Nanobody design against a Bacteroidota IS200-like transposase domain

The target is a transposase IS200-like domain-containing protein from Bacteroidota, possibly a single domain of it, and the binder is a nanobody.

Target sequence: MSYVKIWLHCVWCVKDRAYHIPHSFRSELLKHFRANTEDKNIHLDFINAHENHVHALINMGKQQNISTIMQYLKGESSFWINSLNMFPYHFTWQDDYYAVSIGQSQVERVRKYIQDQDAHHQRITLDDEIKQLEEKYGFERLKD

Starting nanobody: EVQLVESGGGLVQAGGSLRLSCVASGITISGSAMAWYRQPPGNERDWVATIKGSNRLYADSVKGRFTVSRDNAKNTLYLQMNSLEPEDTATYYCWDNNHRIWGQGTLVTVSS

A model of the two together, with the target as the first chain:
């Protein structure tokens, strides 16, 4: 029997930050992510959305990979959103995403951070948040 | 000329009801996905409800209180609003996705 724990903190953004996720739509979006991950056998521990980005905490299975998980999350949801025909624009996620592994001891702290997303963004912008994450984990933003 | 014209807004006391109408001219709405949005004073336009075919989807804040419907013979989209609360105060707009047009809006004011 193999004992595997792989925790990922993932963030992805709308392609054009001028086009917000409507506040009243967020709960439907989050329900959709949870239903889709359950259907795809992806362990989604917690997910939350703000006006222009999404945070997810994922326990990745040993036979899964991040690129496939992100394709299921981003590609499927944008197709679904556009199929509703309710937005005055074509909805698209930015191609890039942020994904970092975290240790088991950090899981509760990261879950709390994701839960508090609205309060967090009253103090800092998305750009500031991305800069803080890049500095904390020591990587440069990749070119589109 | 293609137009959407909302009507039925007004002043109502909390707990009251209103029915909004969105009448289309120059197009037929029977095959369109359509939505209601609202813009509270000093805030951004936000989604309320969507109708596509027989499917209806509602924001959590209005579920059980609001009903979207369509009368194809009258080329009209409706929003039945029951149990109105002061937080429902907004200008309400209809949106036709197939033709990508907004109506001009109708003001709803709910007094406490």
């Amino acid at each position: 029997m193999s004992y595997v724990k792989i925790w990922l903190h993932c963030v992805w953004c709308v392609k054009d930050r001028a086009y917000h996720i409507p506040h009243s739509f967020r709960s439907e979006l989050l329900k959709h992510f949870r239903a889709n991950t359950e259907d795809k056998n992806i362990h989604l521990d917690f997910i939350n959305a703000h006006e222009n980005h999404v945070h997810a905490l994922i326990n990745m299975g040993k036979q899964q990979n991040i690129s496939t998980i992100m394709q299921y999350l981003k590609g499927e949801s944008s197709f679904w959103i556009n199929s509703l025909n309710m937005f005055p624009y074509h909805f698209t996620w930015q191609d890039d995403y942020y994904a970092v592994s975290i240790g088991q001891s950090q899981v509760e702290r990261v879950r709390k951070y994701i839960q508090d997303q609205d309060a967090h963004h009253q103090r800092i912008t998305l750009d500031d948040e991305i800069k803080q994450l890049e500095e904390k984990y020591g990587f440069e933003r990749l070119k589109d | 000329e293609v137009q959407l014209v909302e009507s039925g807004g007004g002043l109502v006391q909390a707990g009251g009801s209103l029915r909004l109408s969105c009448v289309a001219s120059g197009i037929t709405i029977s095959g369109s996905a359509m939505a209601w949005y609202r813009q509270p004073p000093g805030n951004e336009r936000d989604w309320v409800a969507t109708i596509k075919g027989s499917n209806r989807l509602y924001a959590d804040s209005v579920k059980g209180r609001f009903t979207v419907s369509r009368d194809n013979a009258k080329n009209t989209l409706y929003l039945q609003m029951n149990s109105l609360e002061p937080e429902d105060t907004a200008t309400y707009y209809c949106w036709d996705n197939n033709h990508r047009i907004w109506g001009q809006g109708t003001l709803v004011t709910v007094s406490s």

The target site combines helical residues (H23, S24, F25, S27, E28, K31, S83, L84) with loop residues (H20, P22 and the stretch N85, M86, F87, P88, Y89). Numbering is sequential along each chain and follows no antibody scheme.

All structures and outcomes here are computed predictions, not measurements. Each design makes replacements in the nanobody and is compared with the reference, the best design so far, which is initially the starting nanobody.

1. Problem: What do S54A in CDR2 and R100K in CDR3 do together? Solution: Predicted binding is about the same, so the reference stays. Neither serine nor alanine at 54 has a steady contact. R100 hydrogen-bonds to the backbone of target P88, while lysine keeps the positive charge but has no lasting contact. That bond appears dispensable in this pairing.

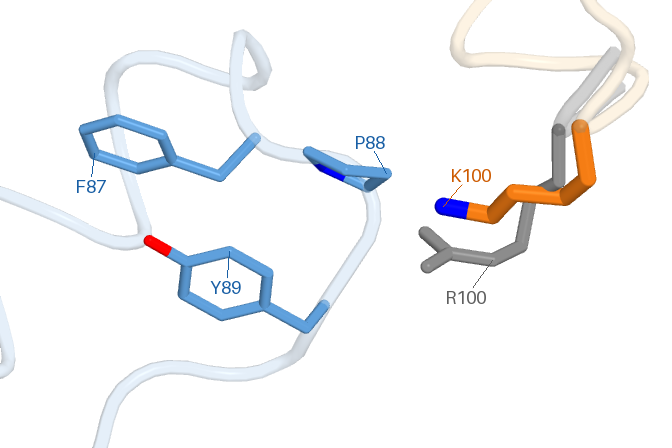
R100K near target F87, P88 and Y89, with the old side chain gray, the new one orange and target residues blue. The close-ups each come from a single predicted structure, whose polar contacts are dashed; a bond that most other predictions lack is treated as absent in the text.

2. Problem: How does L57N in CDR2 fare? Solution: Predicted binding is much weaker, and the replacement is dropped. L57 rests against target E28, whereas the asparagine design cannot be placed on the target with confidence. A short polar amide may be a poor substitute for leucine's nonpolar surface.

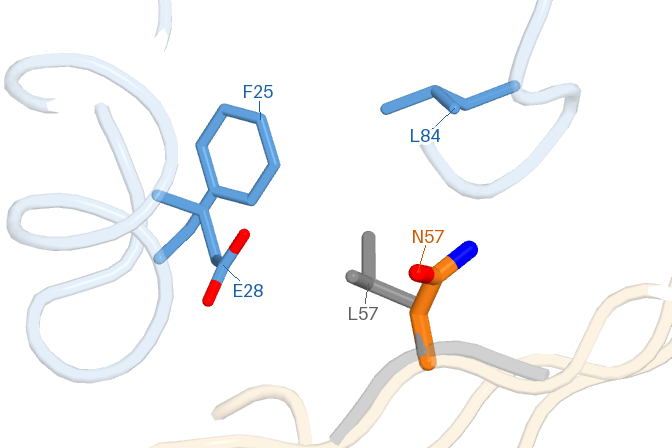
L57N laid onto the earlier design's pose, with target F25, E28 and L84.

3. Problem: What happens with L57M at the same position? Solution: Predicted binding is stronger, and this design becomes the reference. Methionine keeps the contact with target E28 and also reaches target L84. Its flexible, nonpolar chain plausibly bridges the two better than branched leucine.

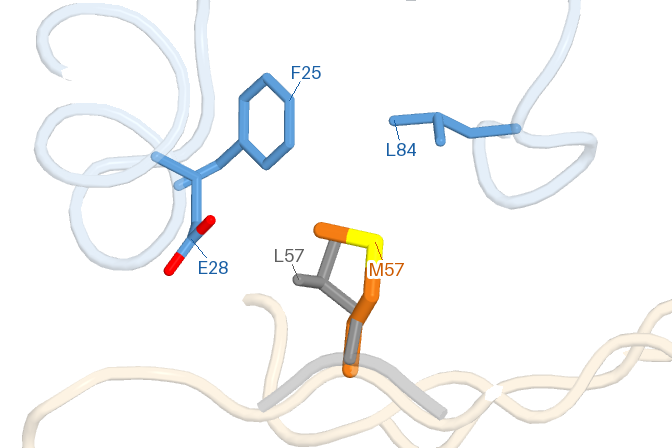
L57M with target F25, E28 and L84.

4. Problem: What is the effect of W95T in CDR3? Solution: Predicted binding holds level, and W95 stays. Tryptophan lies against target F87 and P88, while threonine only grazes P88, and binder R100 loses its hydrogen bond. New contacts may compensate: binder K52 meets target L84, and binder N97 hydrogen-bonds to the backbone of target N85 and M86.

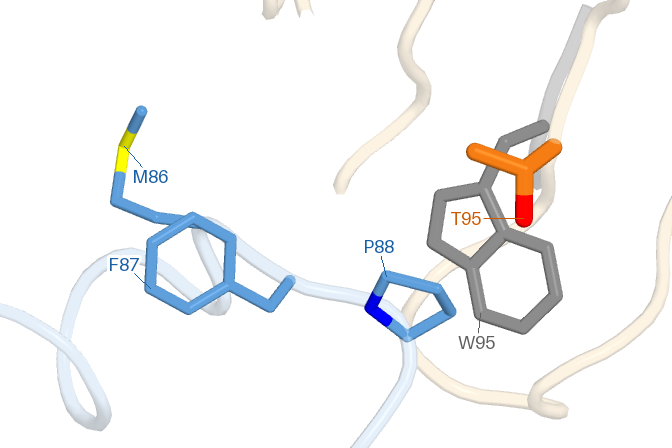
W95T with target M86, F87 and P88.

5. Problem: How does N97Q in CDR3 compare? Solution: The result is much weaker predicted binding, so N97 is retained. Glutamine offers the same amide on a longer chain, and both residues sit against target N85. The contacts do not explain the loss.

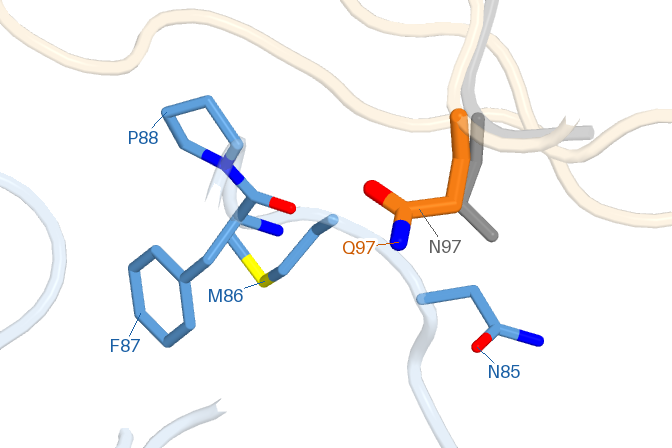
N97Q with target N85, M86, F87 and P88.

6. Problem: What follows from R100G in CDR3? Solution: Predicted binding is far weaker, and the reference stands. Glycine removes the side chain of a residue that bonded to the backbone of target P88, and no reliable pose emerges. Since design 1 tolerates losing that bond, lost charge or added loop flexibility may matter more.

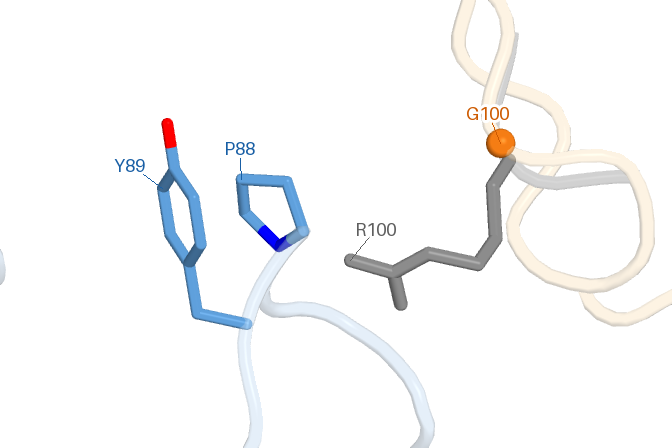
R100G with target P88 and Y89.

7. Problem: What do T50S and K52Q, both in CDR2, do together? Solution: They make predicted binding stronger, and both enter the reference. Serine preserves threonine's contact with target M86. In the previous reference, K52 hydrogen-bonds to the backbone of target S83; here Q52 rests on target N85 and hydrogen-bonds to it. Pairing amides is chemically sensible, but neither replacement can be credited alone.

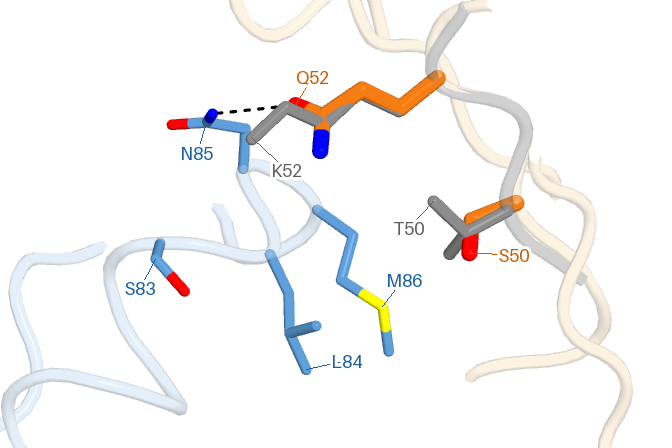
K52Q and T50S with target S83, L84, N85 and M86.

8. Problem: How does A59L in CDR2 fare? Solution: Predicted binding becomes much weaker, so leucine is not kept. Alanine only brushes target S24, while leucine presses against it. The added contact brings no benefit, perhaps because a bulky side chain is awkward to accommodate here.

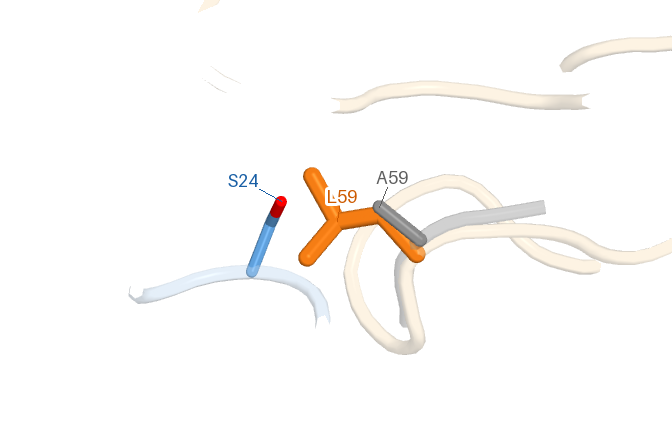
A59L with target S24.

9. Problem: What does N97L do in CDR3? Solution: Much weaker binding is predicted, and the reference is unchanged. Asparagine lies against target N85, but with leucine the complex has no dependable arrangement. The two are similar in size, suggesting that size alone does not decide what fits.

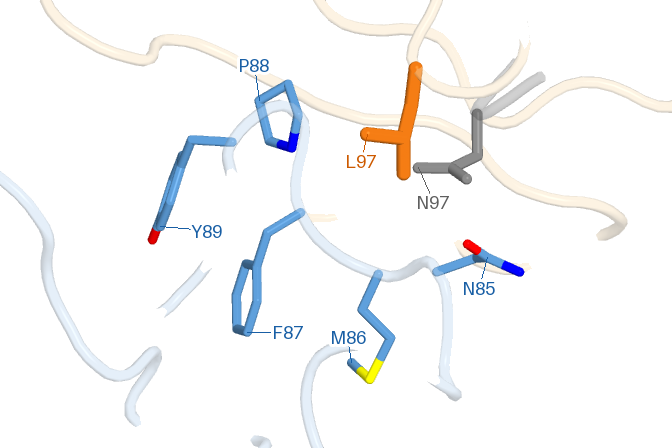
N97L with target N85, M86, F87, P88 and Y89.

10. Problem: What is the effect of A59P in CDR2? Solution: Predicted binding is stronger, making this design the reference. Proline turns alanine's glancing touch on target S24 into close packing. Leucine also reaches S24, so the advantage probably lies in proline's compact ring or its restraint of the backbone.

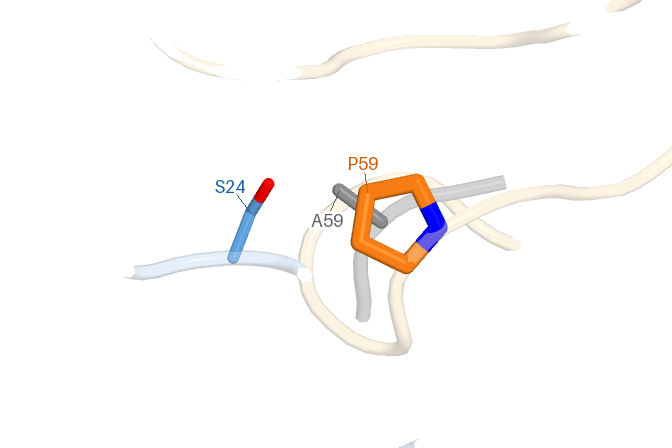
A59P with target S24.

11. Problem: How does R100V in CDR3 compare? Solution: It gives weaker predicted binding and is set aside. Arginine's hydrogen bond to the backbone of target P88 disappears, and valine makes no steady contact. Lysine makes none either yet is tolerated in design 1, which hints that length or positive charge matters.

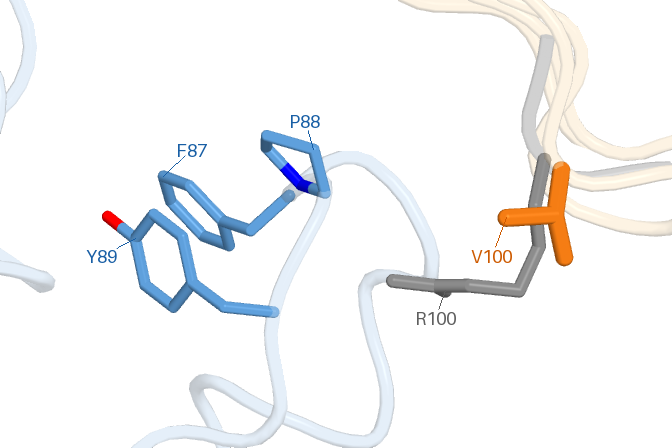
R100V with target F87, P88 and Y89.

12. Problem: What happens with Y58N in CDR2? Solution: Predicted binding is essentially unchanged, and Y58 remains. Tyrosine and asparagine each just skim target E28, so the aromatic ring seems to contribute little to the interface.

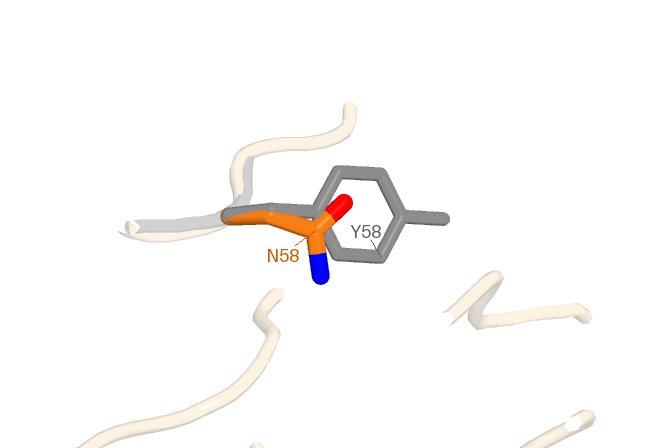
Y58N, with no target residue close enough to be drawn.

13. Problem: What do S50K in CDR2 and N97D in CDR3 do together? Solution: Predicted binding is far weaker, and neither is kept. In the reference, S50 meets target M86 and N97 meets target N85; the new design has no trustworthy pose. Both replacements put charges beside uncharged partners, and either or both could be responsible.

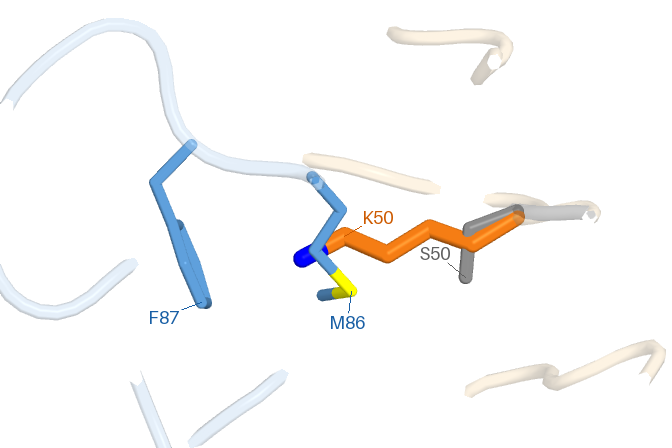
S50K laid onto the earlier design's pose, with target M86 and F87.

14. Problem: How does N97W in CDR3 fare? Solution: Predicted binding stays about the same, so the reference keeps N97. Tryptophan maintains the contact with target N85 and extends to M86, while binder R100 loses its bond to target P88. Gain and loss may cancel, and bulk alone evidently does not explain designs 5 and 9.

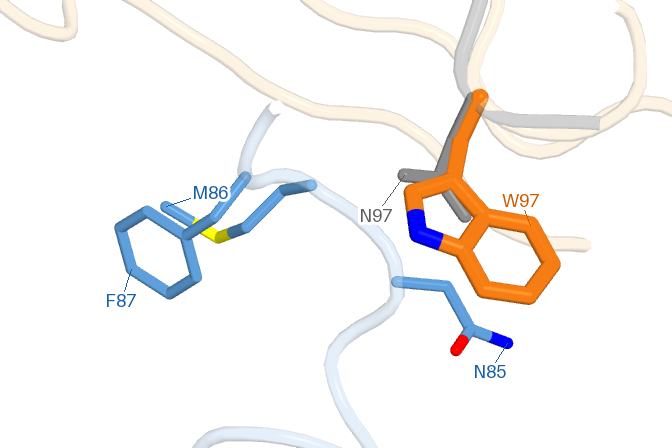
N97W with target N85, M86 and F87.

15. Problem: What follows from S50P in CDR2 with N97Y in CDR3? Solution: The pair leaves predicted binding much weaker and is discarded. S50 and N97 contact target M86 and N85 respectively, but the new design cannot be positioned reliably. Proline might distort the backbone at 50, or tyrosine might fit poorly at 97; their effects cannot be separated.

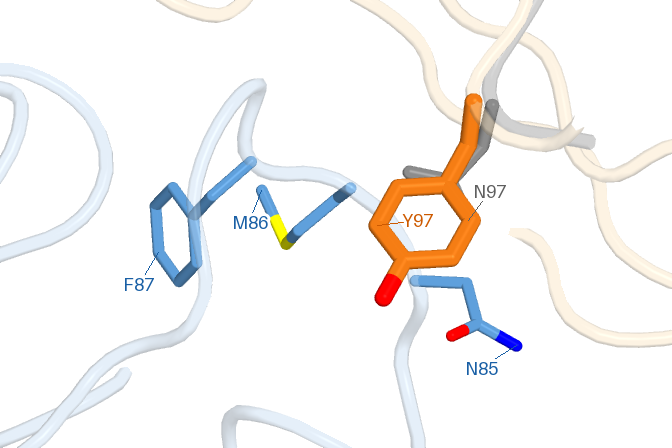
N97Y with target N85, M86 and F87.

16. Problem: What does Y58H do in CDR2? Solution: There is no clear change in predicted binding, and the reference stands. Like tyrosine, histidine makes only marginal contact with target E28. The salt bridge from binder K63 to E28 disappears without evident cost, suggesting that it is not essential.

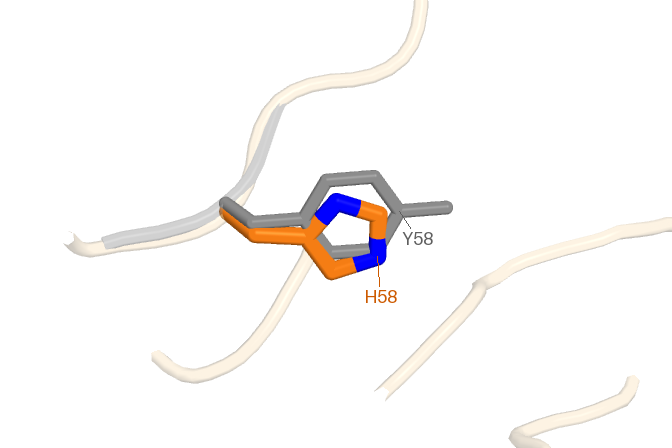
Y58H, with no target residue near enough to be shown.

17. Problem: How does R100F in CDR3 compare? Solution: Predicted binding is weaker, so R100 stays. Phenylalanine only grazes target P88, where arginine hydrogen-bonds to the backbone. As with valine, a nonpolar side chain seems an inadequate substitute for a long, positively charged one.

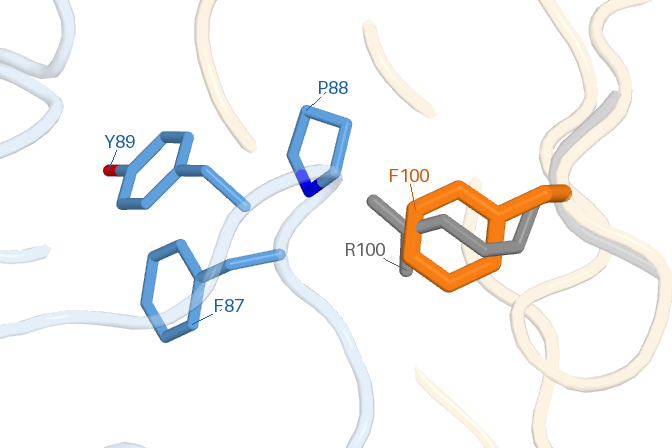
R100F with target F87, P88 and Y89.

18. Problem: What do M57V in CDR2 and N97R in CDR3 do together? Solution: Predicted binding is much weaker, and neither is carried forward. Valine gives up methionine's contacts with target E28 and L84 and only brushes M86, while arginine keeps the contact with target N85 and adds a hydrogen bond. Binder Y37, E44 and W47 gain packing against target P88, H20 and P22 respectively, but binder W47, S50 and Q52 lose it against target S24, M86 and N85. This suggests a shifted, less favorable fit, attributable to neither replacement alone.

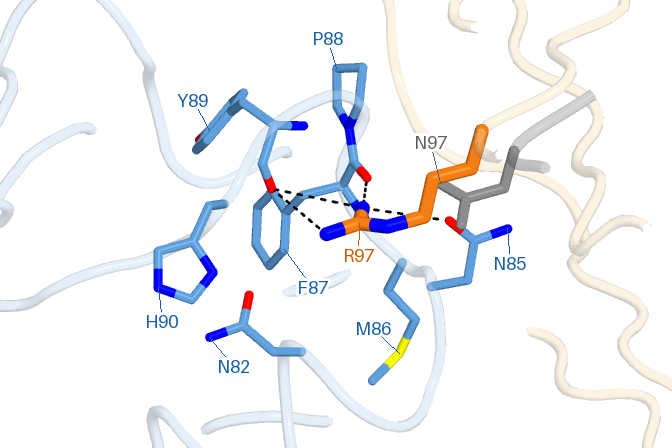
N97R with target N82, N85, M86, F87, P88, Y89 and H90.

The best overall is design 10, which carries T50S, K52Q, L57M and A59P. Its predicted binding is much stronger than that of the starting nanobody, and its interface is modelled with confidence.

Final nanobody: EVQLVESGGGLVQAGGSLRLSCVASGITISGSAMAWYRQPPGNERDWVASIQGSNRMYPDSVKGRFTVSRDNAKNTLYLQMNSLEPEDTATYYCWDNNHRIWGQGTLVTVSS

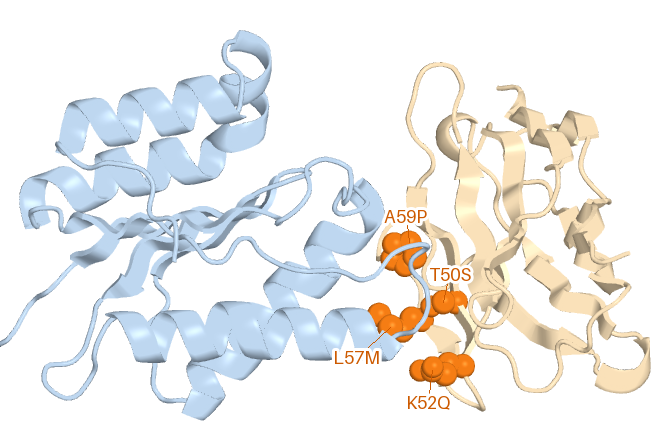
The final complex, with the target pale blue, the binder pale orange and side chains that differ from the start as orange spheres.

The predictions favor a binder that covers both the target's H23 to K31 helix and its S83 to P88 stretch. Framework residues supply much of this contact, though none of them is replaced in these designs. Binder D46 hydrogen-bonds to target H23 and S24, W47 lies across target S24, F25, E28 and M86, and D60 pairs with target S27 and K31. Binder Y37 bonds to the backbone of target M86, and W102 rests on target P88.

In CDR2, the predictions favor flexible, nonpolar methionine at 57 against target E28 and L84, and compact proline at 59 against target S24. They also favor small serine at 50, beside target M86, together with glutamine at 52, which in the final model hydrogen-bonds to target N85 and the S83 backbone. In CDR3, they favor keeping asparagine at 97, with tryptophan about equal, and a long, positively charged side chain at 100. Position 58 tolerates asparagine or histidine, and 95 tolerates threonine.

The replacements to avoid, on these predictions, are asparagine at 57, leucine at 59, glutamine or leucine at 97, and glycine, valine or phenylalanine at 100, along with the pairs S50K with N97D, S50P with N97Y, and M57V with N97R.